How does a protein take hold of a surface that is part helix, part strand and part loop? Greasy side chains need covering, while charged groups and exposed backbone need partners in exchange for the water they give up. That is the problem our nanobody faces on a DUF5659 domain-containing protein from the Microgenomates group.

Here is the target: MLQQNNTPLFTTKDLYISALCYAKGMKLERIEREGRVCWFVFVDKKRGEQLQQDFITKTVEVNAKDYSDALRTLKDLLFAHG

And here is the starting nanobody: QVQLVETGGGLVQPGGSLRLSCTASGFTFGFFEMNWVRQAPGKGLEWLSLISLAGVTGSYADSVKGRFTISRDNAKNTLYLQMNSLQPDDTAVYFCARSRHFGLLGGLSNLDHWGQGTQVTVSS

Every structure and outcome that follows is computed, and nothing is measured at the bench. Residues are numbered sequentially along each chain, without an antibody scheme. Each round makes replacements in the best binder so far, which we call the reference, and is judged against it.

## Round 1: S52K

With S52K, this binder is predicted to grip the target far worse. In CDR2, S52 hydrogen-bonds to the target's E29. Lysine might seem a natural partner for glutamate, yet the variant cannot be placed reliably, perhaps because the long chain has no room.

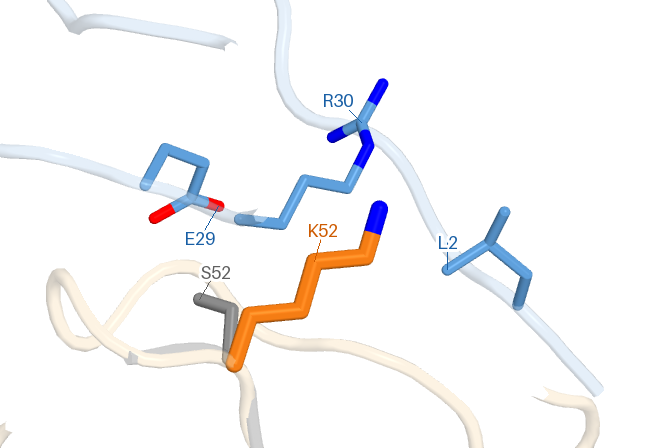
S52K laid onto the earlier pose, with the old side chain gray, the new one orange, and target residues L2, E29 and R30 blue. Dashes in these pictures mark polar contacts in a single prediction; the text counts only contacts that most of the models share.

## Round 2: F32W and G106R

Together, F32W and G106R are expected to improve binding greatly. In CDR1, F32 rests against the target's H81, and the broader tryptophan covers its neighbor A80 too. Binder position 106 makes no lasting contact before or after. That points toward the tryptophan, but we cannot separate the two, and both enter the reference.

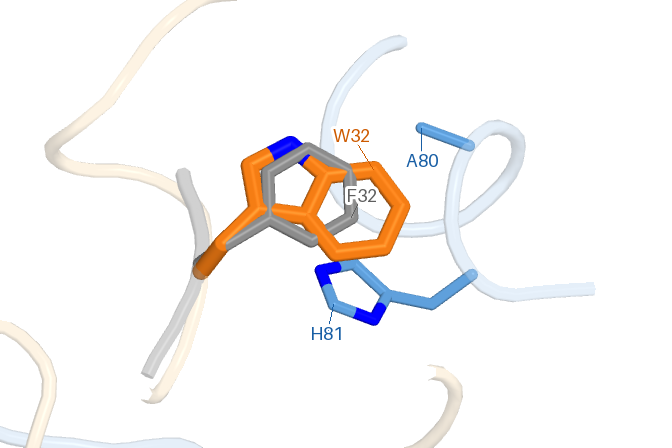
F32W beside target residues A80 and H81.

## Round 3: S52L

If S52L were made, binding would probably be badly compromised. Leucine presses against the target's E29 and R30 but cannot supply serine's hydrogen bond. Since it is uncharged, bulk looks like the problem it shares with lysine.

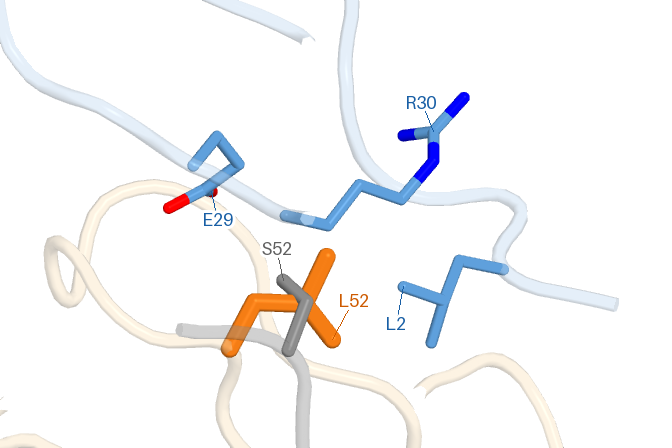
S52L with target residues L2, E29 and R30.

## Round 4: F31N

With F31N, the modelled grip is weaker. The binder's F31 lies against T73 and L77 on a target helix. Asparagine keeps the L77 contact and a backbone hydrogen bond to the target's H81, but lets go of T73, and the binder's W32 slips off A80. This helical face seems to prefer a large nonpolar partner.

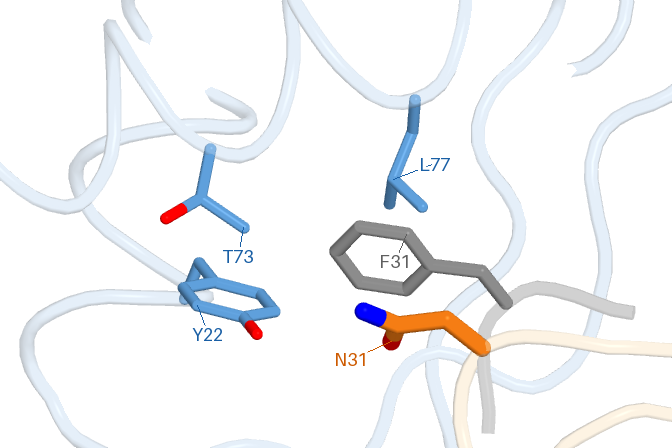
F31N with target residues Y22, T73 and L77.

## Round 5: G103V

G103V is expected to weaken binding sharply. In the reference, this CDR3 glycine only grazes the target's I31, and valine makes no persistent contact. So small a change does not explain the result. Possibly the loop needs a backbone shape that glycine adopts more easily.

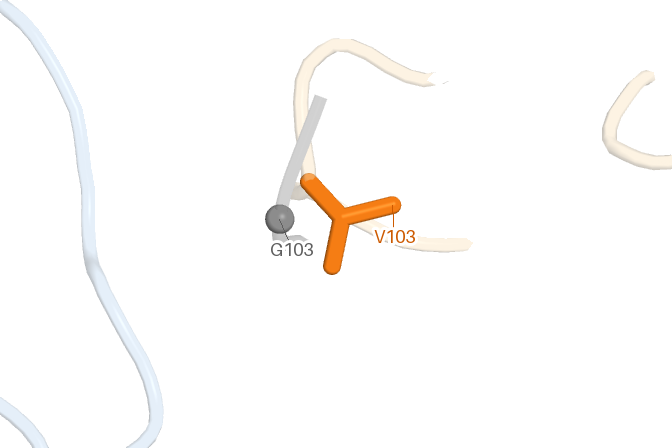
G103V, with no target residue near enough to be drawn.

## Round 6: G58T

If G58T were made, binding would probably be improved. G58 has no stable partner, whereas threonine forms a backbone-to-backbone hydrogen bond with the target's Q3. Nearby, the binder's V56 pairs with the backbone of target N5 and reaches L9, while binder F31 picks up target Y22. Threonine favors extended backbones, so it may align CDR2 with the target's N-terminal stretch. We carry G58T forward.

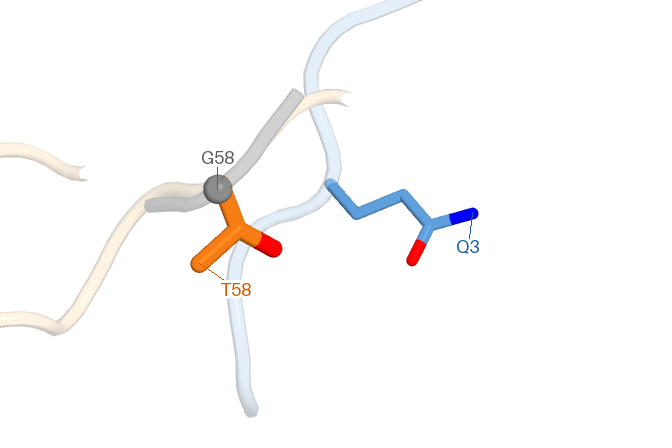
G58T beside target residue Q3.

## Round 7: V56T and F102G

With V56T and F102G, the predicted hold is far weaker. V56 sits among the target's Q4, T7, L9 and E29, and F102 lies against its I31, L77 and H81. One replacement adds polarity, the other removes a whole ring, and no trustworthy pose remains. Either could be responsible.

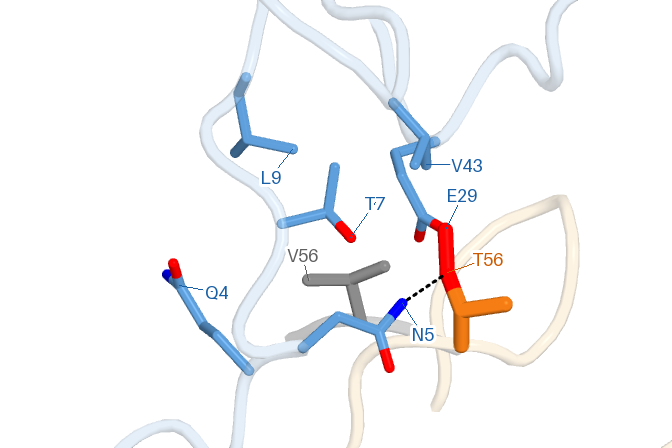
V56T among target residues Q4, N5, T7, L9, E29 and V43.

## Round 8: W32F and F102L

W32F with F102L is expected to weaken binding greatly. Phenylalanine at 32 loses hold of the target's A80 and H81, while leucine at 102 keeps target I31 and H81 but misses L77. Both smaller side chains leave the helix less covered, a plausible cause that we cannot apportion here.

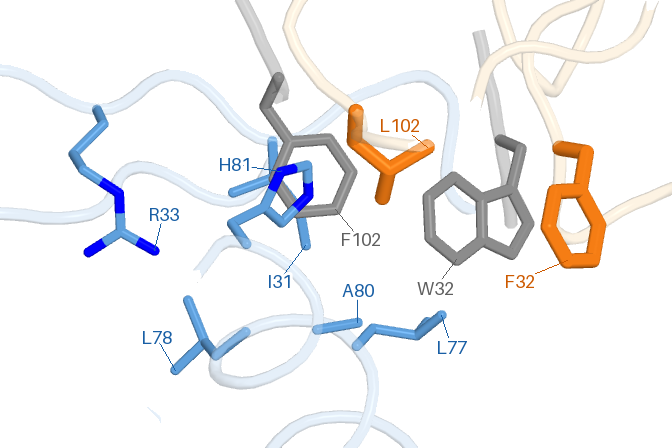
F102L and W32F with target residues including I31, L77, A80 and H81.

## Round 9: A54Q

If A54Q were made, binding would probably be stronger. Alanine touches only the target's E29. Glutamine preserves that, extends to target K27 and V43, and hydrogen-bonds to the backbone of L28. Its length and amide tip seem well suited to exposed backbone, and A54Q joins the reference.

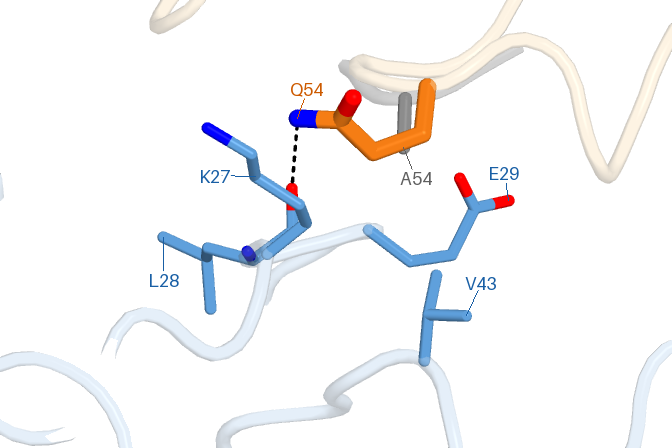
A54Q with target residues K27, L28, E29 and V43.

## Round 10: S59V and H101S

With S59V and H101S, the binder is predicted to grip less well. S59 hydrogen-bonds to the target's backbone at M1, and H101 does so at H81. Valine keeps only a contact with target L2, and serine merely brushes H81 and G82. Both bonds disappear, and either loss may matter.

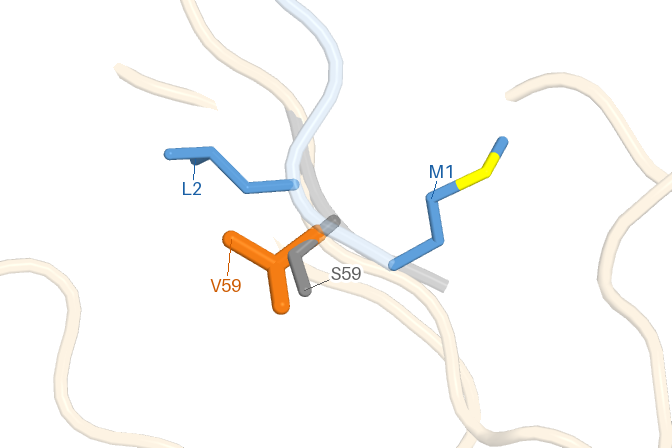
S59V beside target residues M1 and L2.

## Round 11: L50K and T58Y

L50K and T58Y are expected to leave binding about as it is. L50 hardly reaches the target's L2, and lysine finds no partner. Tyrosine keeps the backbone bond to target Q3 and adds packing against Q3 and Q4. Other contacts come and go, and notice that binder S52 loses its hydrogen bond to target E29 without an evident net cost. The reference stands.

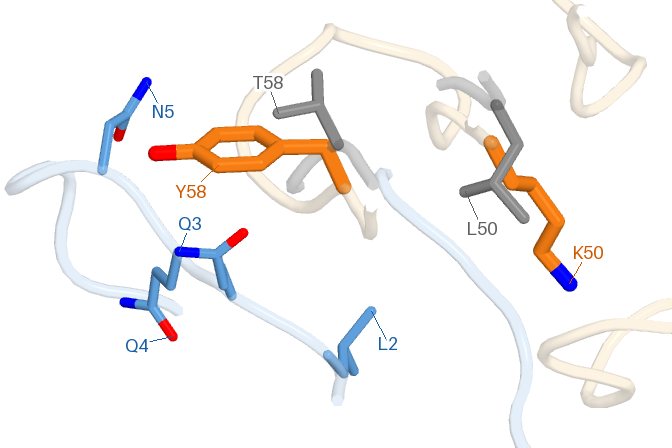
T58Y and L50K with target residues L2, Q3, Q4 and N5.

## Round 12: F102L

If F102L were made alone, binding would probably be severely compromised. Leucine again touches the target's I31 and H81 but not L77, and a new backbone hydrogen bond to target R33 does not compensate. Apparently it takes the ring to span strand and helix, even with W32 in place.

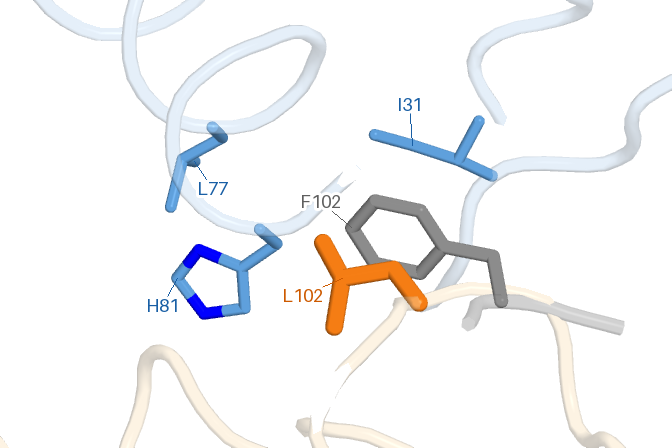
F102L with target residues I31, L77 and H81.

## Round 13: W32P and R100Y

With W32P and R100Y, the computed grip is far worse. Tyrosine gains packing and a backbone hydrogen bond at the target's H81, which arginine only skims. But proline gives up tryptophan's contacts with target A80 and H81, and the binder's F31 and H101 lose their bonds to H81. The losses seem to dominate, though neither replacement is tested alone.

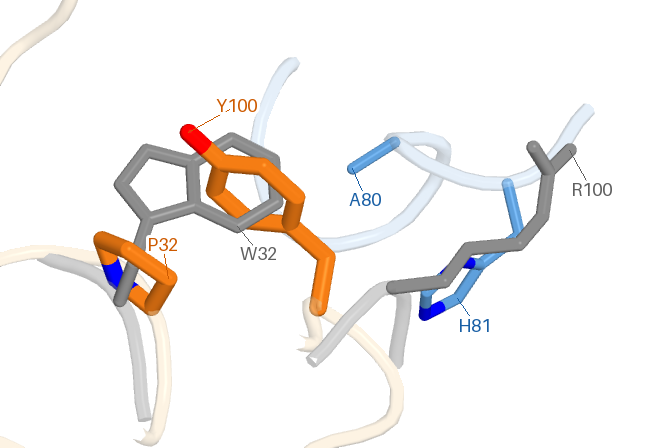
R100Y and W32P near target residues A80 and H81, with the old binder laid onto the new pose.

## Round 14: V56I and S59G

V56I and S59G are expected to leave binding roughly unchanged. Isoleucine retains valine's contacts except target L9, including the backbone pairing with N5. Glycine drops the hydrogen bond to target M1, which suggests that bond is dispensable. We keep the reference.

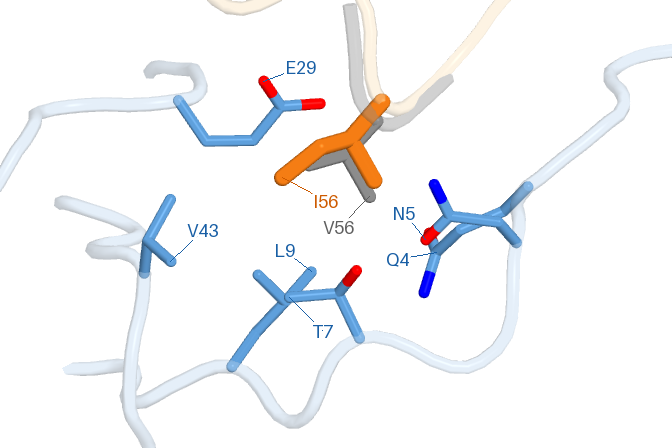
V56I among target residues Q4, N5, T7, L9, E29 and V43.

## Round 15: S52V

If S52V were made, binding would probably suffer greatly. Like leucine, valine trades the hydrogen bond for packing against the target's E29 and R30, and here binder L53 loses touch with R30. Even a modest increase in size appears to be too much.

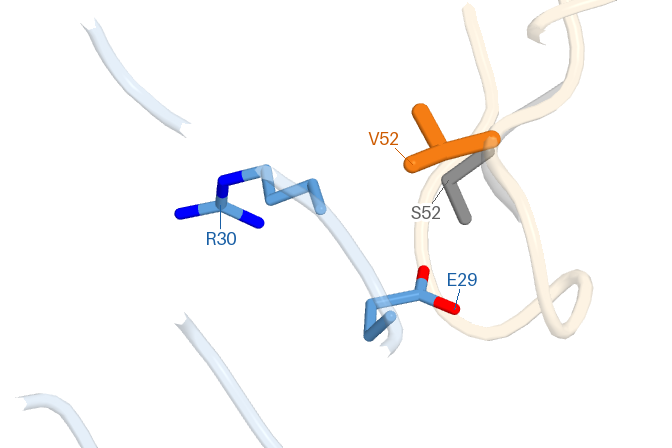
S52V beside target residues E29 and R30.

## Round 16: S52R

With S52R, the predicted grip is far weaker. Arginine could in principle replace serine's hydrogen bond with a salt bridge to target E29, but no dependable pose emerges. All four replacements here are larger than serine, so crowding is the simplest reading.

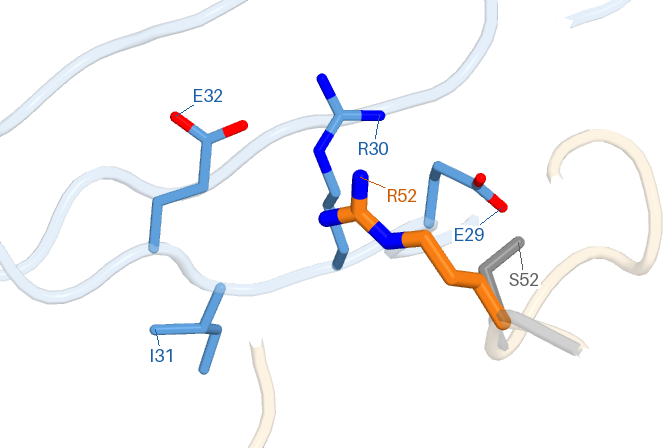
S52R laid onto the earlier pose, with target residues E29, R30, I31 and E32.

## Round 17: T57L

T57L is expected to leave binding much as it is. Threonine hydrogen-bonds to the target's E29 and touches its L2. Leucine gives up the bonding but lies against target L2, Q4 and R30, apparently an even trade. The reference is unchanged.

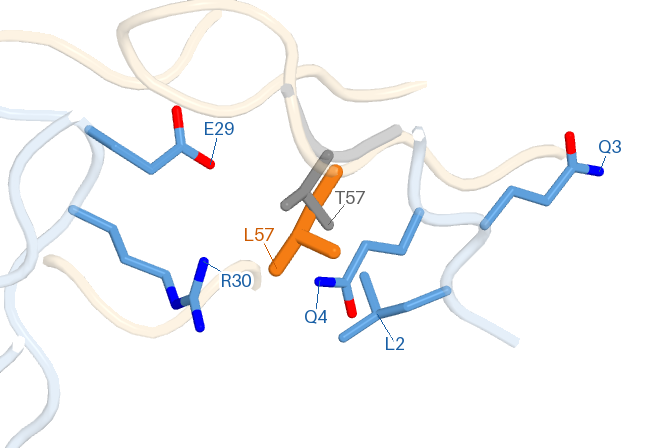
T57L with target residues L2, Q3, Q4, E29 and R30.

## What this target wants

The best design of the series is the round 9 variant, carrying F32W, A54Q, G58T and G106R. It is predicted to bind far better than the start, with a confidently modelled interface.

Here is its sequence: QVQLVETGGGLVQPGGSLRLSCTASGFTFGFWEMNWVRQAPGKGLEWLSLISLQGVTTSYADSVKGRFTISRDNAKNTLYLQMNSLQPDDTAVYFCARSRHFGLLRGLSNLDHWGQGTQVTVSS

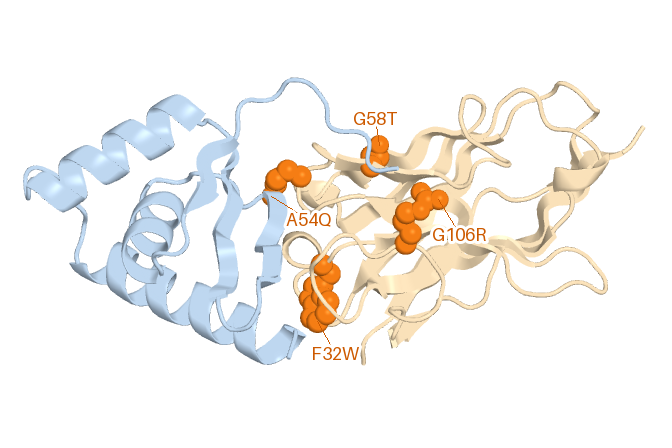
The final complex, with the target pale blue, the binder pale orange, and side chains that differ from the start as orange spheres.

The predictions favor aromatic cover for the target's helix around L77, A80 and H81, supplied by the binder's F31, W32 and F102, the last also reaching target I31. Around the target's E29, they favor a small serine at binder position 52 and a long, polar glutamine at 54, flanking the backbone pairing made by L53. Along the target's N-terminal stretch, they favor backbone hydrogen bonds from binder positions 56 and 58, with valine or isoleucine at the first and threonine or tyrosine at the second.

Binder positions 50 and 57 look more forgiving, and the contribution of R106 remains unresolved. The predictions argue against enlarging S52, putting valine in place of G103, changing S59 and H101 together to valine and serine, or trimming the aromatic rings that face the helix.